# Fitting a nanobody to a DUF1876 domain

A flat protein surface poses an awkward chemical problem, because a binder must cover greasy patches while finding partners for the polar groups it takes away from water. This site, on a DUF1876 domain-containing protein, was made largely of β-strands, with histidines, threonines and hydrophobic side chains lying among charged residues, and a helix alongside.

The target sequence: MSHTVEWKARLHIFEDDEGTTKAHLVLDTGTTALTGHGAAHCHPADANVPEIGDELAAGRAMNDLARKLLQAAERDIEGTGAPRPGTHQAAGWLL

The starting binder, a 112-residue nanobody: EVQLVESGGGLVQAGGSLRLSCVASGITISSDELAWYRQPPGNERDWVATIYGEDTFYADSVKGRFTVSRDNAKNTLYLQMNSLEPEDTATYYCWDYNNRIWGQGTLVTVSS

Predicted structure:
Amino acid sequence: MSHTVEWKARLHIFEDDEGTTKAHLVLDTGTTALTGHGAAHCHPADANVPEIGDELAAGRAMNDLARKLLQAAERDIEGTGAPRPGTHQAAGWLL
Amino acid sequence: EVQLVESGGGLVQAGGSLRLSCVASGITISSDELAWYRQPPGNERDWVATIYGEDTFYADSVKGRFTVSRDNAKNTLYLQMNSLEPEDTATYYCWDYNNRIWGQGTLVTVSS
Repeated sequence: MSHTVEWKARLHIFEDDEGTTKAHLVLDTGTTALTGHGAAHCHPADANVPEIGDELAAGRAMNDLARKLLQAAERDIEGTGAPRPGTHQAAGWLL
Repeated sequence: EVQLVESGGGLVQAGGSLRLSCVASGITISSDELAWYRQPPGNERDWVATIYGEDTFYADSVKGRFTVSRDNAKNTLYLQMNSLEPEDTATYYCWDYNNRIWGQGTLVTVSS
């Protein structure tokens, strides 16, 4: 029997006066929470286009969160006694 | 035993202040990424603030009013809450991203 779960993700972008953009991504799975962090810097000599800093920081935060989420899955698999995903015999976990 | 224990909650009038504490035992939290979350009555849990190295991050609804900090000697995470509003009423939880553990929660009630 299938069912659906919903996770809440919220991305916050912080821009300072010196051309630095930081992204902080929070994922709440209901039982745990994870973060992703990203940053971008606009060089003083470049045209200030805030959207570029936002896109770069956000993308980097999403990549960071994705990596951490996969690491959490690997840790949880180890907790069940199942073979680790990186052992080539990670039966039962097909992507 | 590894645990996080929140304290400092209670009933406060709007405009008031409280400081929440989250004491860790069985682990050292000095280098961990730590956060405060809150769950208003009848609502989903929301992120409040994060401390990560030298950086702090705040939800828009609390920015300028709340301050997250850490005392490594006491192995304790703090949330200083100023200018409290009725919408800040919630159970507040601390979370350790590195150890993946929640505290039990401490109830904050802000009355008008």

Residues are numbered sequentially along each chain, without an antibody numbering scheme. Every structure and binding effect described here was computed, and none was measured. A script chose the changes, and each mutant was built on and compared with the best design so far, called the baseline.

1. For E33Y, predicted binding to the target was far lower. The binder's E33, in CDR1, had hydrogen-bonded to and packed against target T35 and H37, and formed a salt bridge with target K68. A bulky, neutral tyrosine could not replace that charge pairing, which may explain the loss, but the mutant's placement was too uncertain to read its contacts.

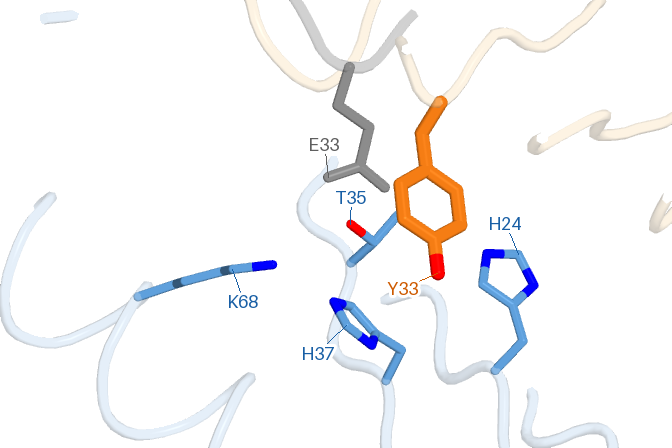
E33Y near target H24, T35, H37 and K68, with the old side chain in gray, the new one in orange and target residues in blue. The close-ups each come from a single predicted structure, whose polar contacts are dashed; the text counts only contacts that most of the models share.

2. With Y97F, the binder was predicted to bind less readily. This CDR3 residue lay against target A33, L34 and T35 with or without its hydroxyl. Elsewhere, binder D46 lost a salt bridge to target K8, and binder W47 picked up target R10. The local contacts did not explain the drop.

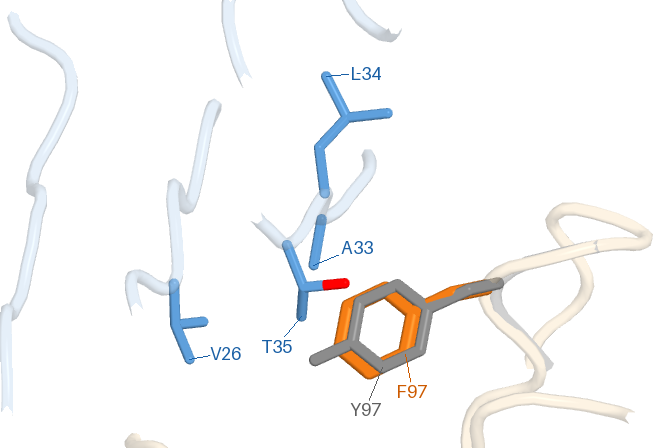
Y97F beside target V26, A33, L34 and T35.

3. The binder with N98D roughly matched the baseline in predicted binding. The CDR3 asparagine had only grazed target R75, and the aspartate made no lasting contact, so the added charge apparently found no partner. The starting design remained the baseline.

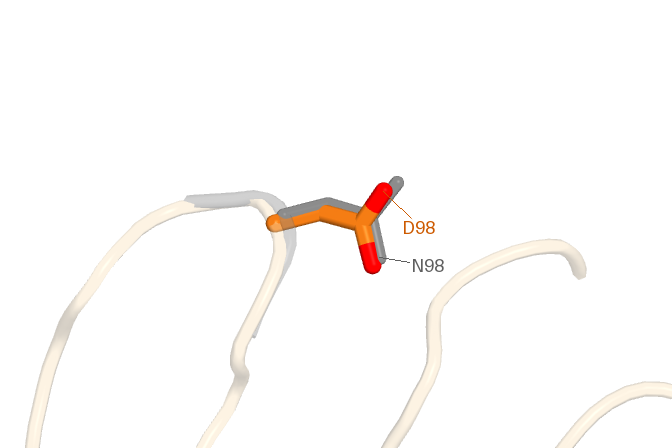
N98D, with no target residue close enough to draw.

4. Predicted binding by the Y97E mutant surpassed that of the baseline. The glutamate gave up the tyrosine's contact with target A33 but still packed against L34 and T35. It also hydrogen-bonded to the backbone and side chain of T35 and formed a salt bridge with K68. A carboxylate on a long enough arm seemed to suit this meeting of strand and helix better than a ring did. Y97E was carried forward.

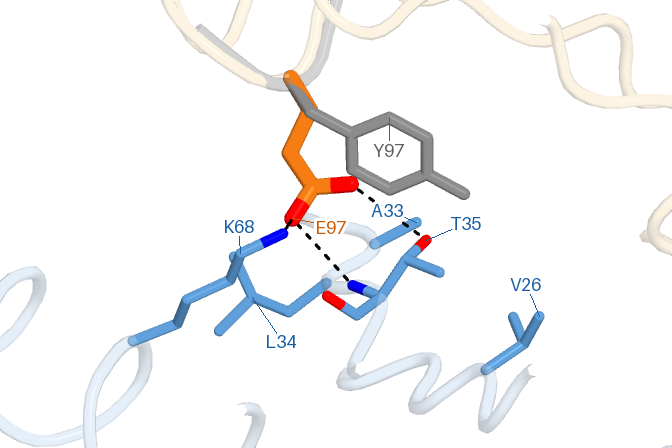
Y97E with target V26, A33, L34, T35 and K68.

5. After E97W, modelled binding deteriorated sharply. Tryptophan rested against target L34 and K68, but the salt bridge and the hydrogen bonds to T35 were gone, as was the hydrogen bond from binder W102 to the backbone of target T31. Extra bulk appeared to be a poor substitute for polar pairing.

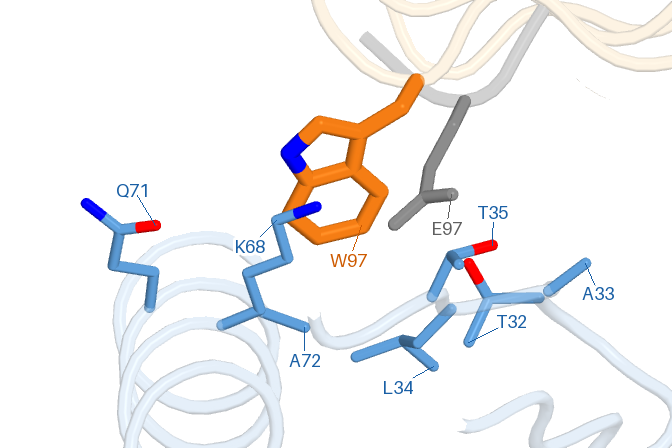
E97W among target residues including L34, T35 and K68.

6. The predicted effect of F57L with E97T was a reduction in binding. In CDR2, leucine kept the phenylalanine's contacts with target F14 and H24 but lost K22 and H37. The short, neutral T97 only brushed target A33 and T35, and binder E33 also lost its bridge to K68. Leaving that lysine without its acidic partners was a plausible cause, though the changes were not tested separately.

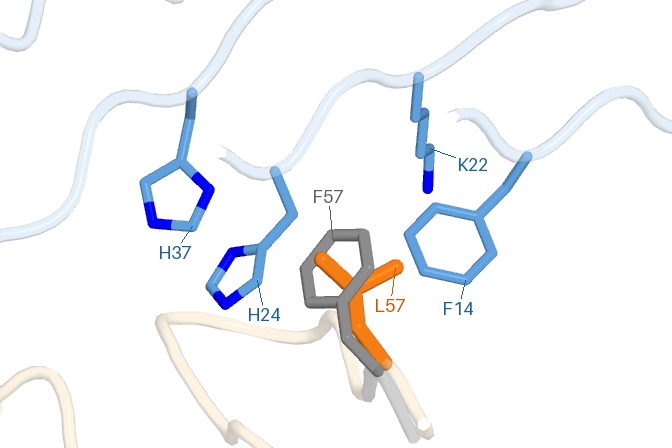
F57L next to target F14, K22, H24 and H37.

7. For Y52E with F57L, predicted binding was about steady. In CDR2, Y52 had packed against target H37, which the glutamate scarcely reached. L57 again covered only target F14 and H24, while binder W47 gained contact with F14 and binder D55 lost its bridge to K22. Neither ring seemed essential, which cast suspicion on E97T in the previous mutant. The baseline stayed the same.

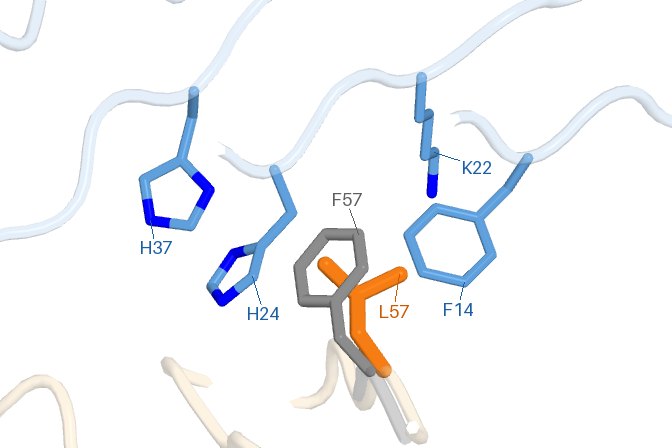
F57L, from the mutant also carrying Y52E, with target F14, K22, H24 and H37.

8. With E97R and R100L, the binder was expected to bind far less readily. The first change reversed the charge facing target K68. The second removed a CDR3 arginine that had formed a salt bridge with target D76 while sitting close to the like-charged R75. No reliable binding geometry emerged, and either change could have been responsible.

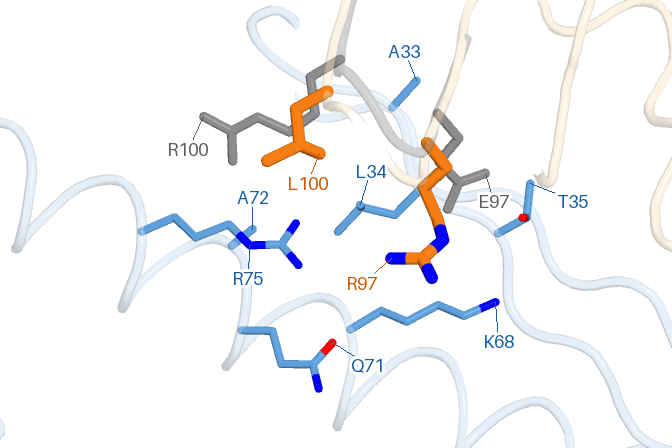
E97R and R100L near target residues including T35, K68 and R75.

9. The binder with T50Y and F57M was predicted to outbind the baseline. In CDR2, T50 had hydrogen-bonded to target H24, whereas tyrosine packed against both H24 and H37. Methionine kept the contacts with target K22, H24 and H37, and binder W47 took over F14. Binder E33 and Y52 lost touch with H37, and binder D46 gained a bridge to target R10. A ring and a flexible neighbor may have covered the histidines better, but neither change could be credited alone. Both joined Y97E in the baseline.

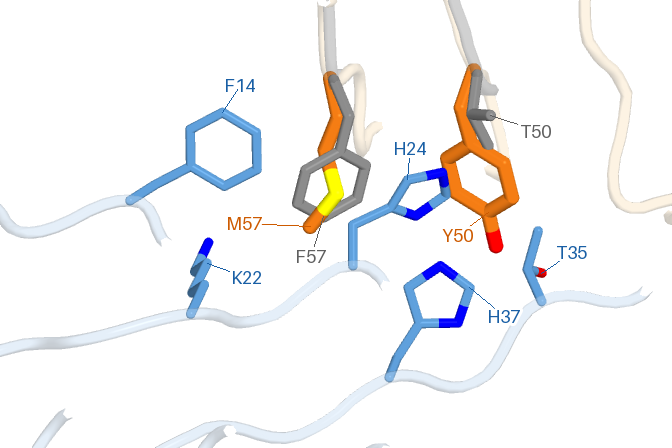
T50Y and F57M against target F14, K22, H24, T35 and H37.

10. Modelled binding by the mutant with E33P and N98D trailed the baseline by a wide margin. Proline lost the glutamate's hydrogen bond to target T35 and its bridge to K68. In this baseline, N98 had made a backbone hydrogen bond to target R75, and D98 made no stable contact. Since N98D had been tolerated earlier, proline was the likelier culprit, although the background had changed.

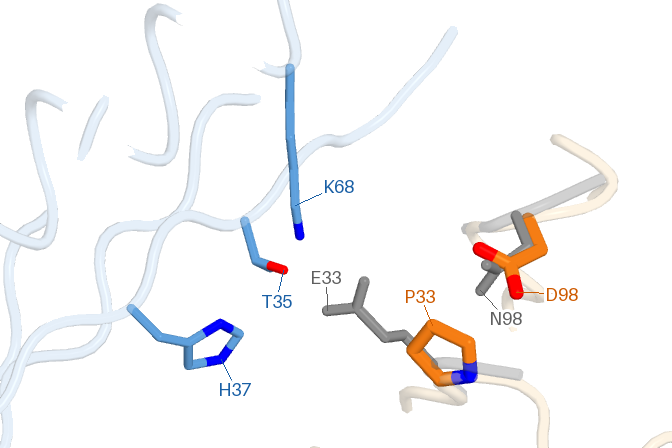
E33P and N98D, with target T35, H37 and K68.

11. After E33G, predicted binding fell steeply. Glycine offered nothing to target T35 or K68, and the binder shifted on the surface. Its Y50 picked up T35, but its framework residues Y37, D46 and W47 lost contact with target V26, R10 and F14, respectively. Because this change added no bulk, it suggested that the glutamate's own interactions helped hold the binder in place.

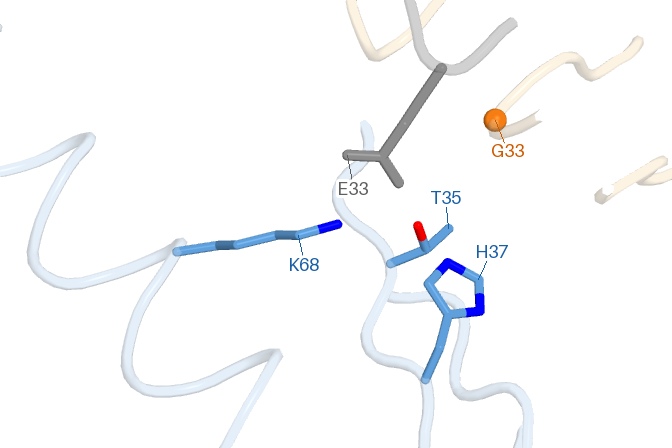
E33G near target T35, H37 and K68.

12. The computed effect of E97L with N98Y was a large reduction in binding. Leucine could supply neither the glutamate's side-chain hydrogen bonding to target T35 nor its charge for K68, and tyrosine added bulk where N98 had met R75. The model found no dependable placement. The result fitted the earlier losses at position 97, without isolating that change.

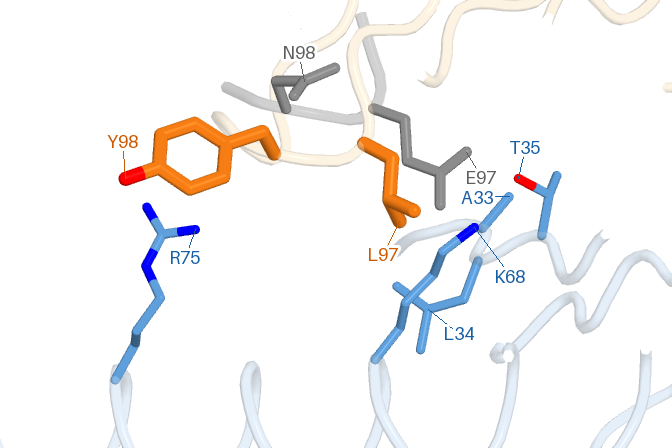
E97L and N98Y with target A33, L34, T35, K68 and R75.

13. For Y58I with N99D, predicted binding was little changed. Position 58 in CDR2 only skimmed target F14 with either side chain, and position 99 in CDR3 made no consistent contact. Binder W47 gained a hydrogen bond to target H24, while binder E33 lost its bond to T35 and binder M57 lost H37. Both changed positions seemed peripheral, and neither change was kept.

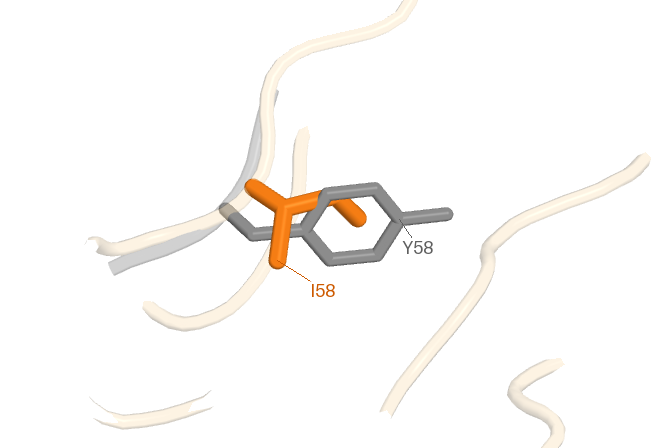
Y58I, with no target residue near enough to show.

14. With Y50F and E97D, the binder was predicted to bind much less readily. Both changes looked conservative: one removed the hydroxyl from the ring lying on target H24 and H37, and the other shortened the acid by a methylene. Aspartate may have been too short to serve both target T35 and K68. With no trustworthy complex and no separate test of Y50F, that remained a guess.

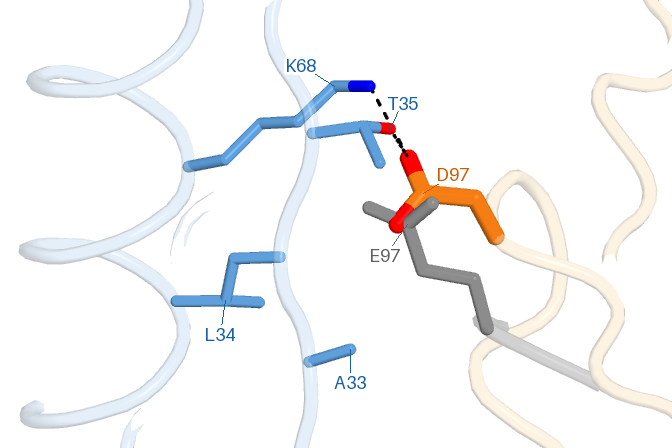
E97D beside target A33, L34, T35 and K68.

15. The binder with W95L underperformed the baseline in predicted binding. The CDR3 tryptophan had packed against target T32 and A33 and hydrogen-bonded to the A33 backbone. Leucine kept only the A33 packing, though binder W102 gained contact with T32. The indole probably mattered because it combined a broad surface with a hydrogen-bond donor.

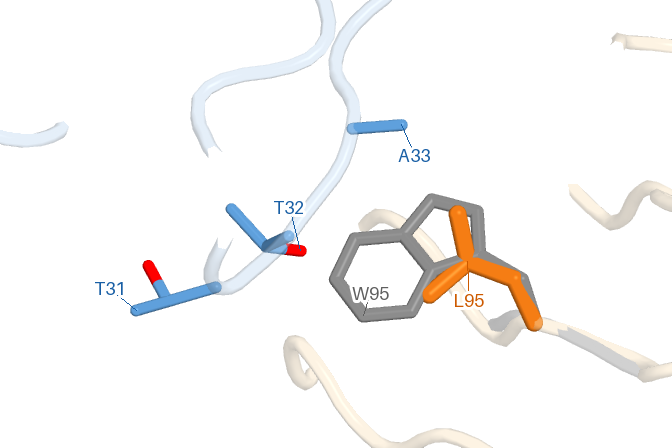
W95L against target T31, T32 and A33.

16. Predicted binding by the Y58H mutant resembled that of the baseline. Like tyrosine and isoleucine, histidine made only glancing contact with target F14, again suggesting a tolerant position at the rim. The change was not carried forward.

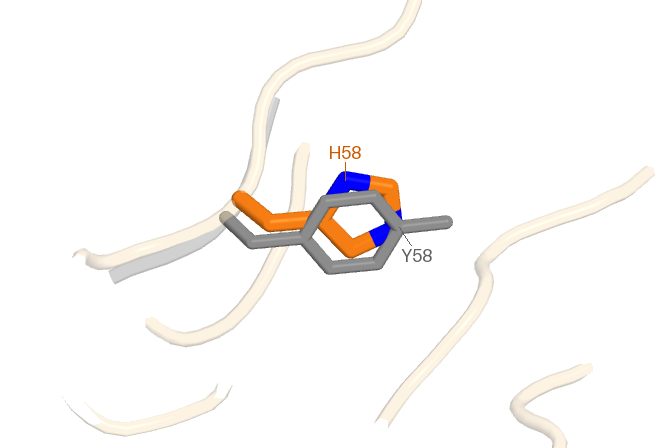
Y58H, with no target residue within drawing range.

17. After R100D, modelled binding deteriorated greatly. The arginine had packed against target R75 despite their like charges, and formed a salt bridge with D76. Aspartate might have paired with R75, but it also gave up that bridge and put a short acid near D76. Those costs may have dominated, though the mutant's position was too uncertain to tell.

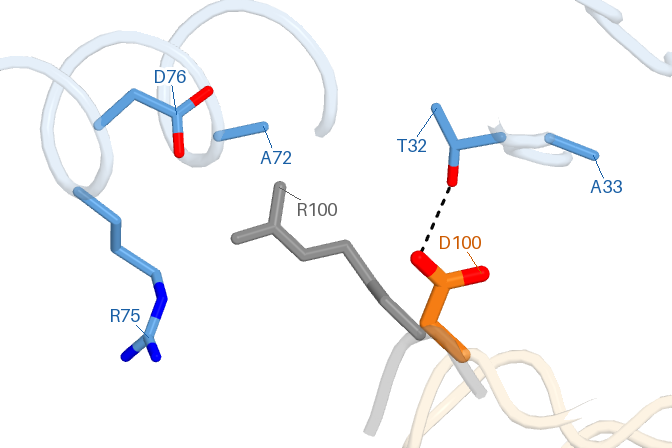
R100D near target T32, A33, A72, R75 and D76.

The best design overall came from mutant 9 and carried T50Y, F57M and Y97E. It was predicted to bind far better than the starting nanobody, with a confidently modelled interface.

Its sequence: EVQLVESGGGLVQAGGSLRLSCVASGITISSDELAWYRQPPGNERDWVAYIYGEDTMYADSVKGRFTVSRDNAKNTLYLQMNSLEPEDTATYYCWDENNRIWGQGTLVTVSS

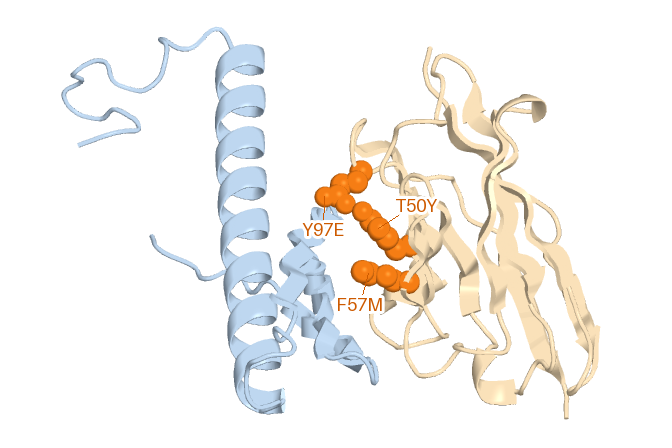
The whole final complex, with the target in pale blue, the binder in pale orange and the side chains that differ from the start as orange spheres.

For this target, the predictions favored glutamates at binder positions 33 and 97, both reaching target T35 and K68. They also favored tryptophan at 95 against target T32 and A33, arginine at 100 beside target D76, and the pairing of Y50 and M57 over target H24 and H37. The binder's framework supplied further contacts that were never tested by mutation: Y37, W47 and W102 lay on the strands and adjoining loop, while E44, R45 and D46 paired with target K8, D28 and R10, respectively.

Binder positions 52, 58 and 99 appeared more forgiving. The predictions argued against removing either glutamate, shrinking W95 or reversing the charge at 100. Even a shorter acid at 97 was suspect, so the favored choice there was a side chain with both the charge and the reach to meet its partners.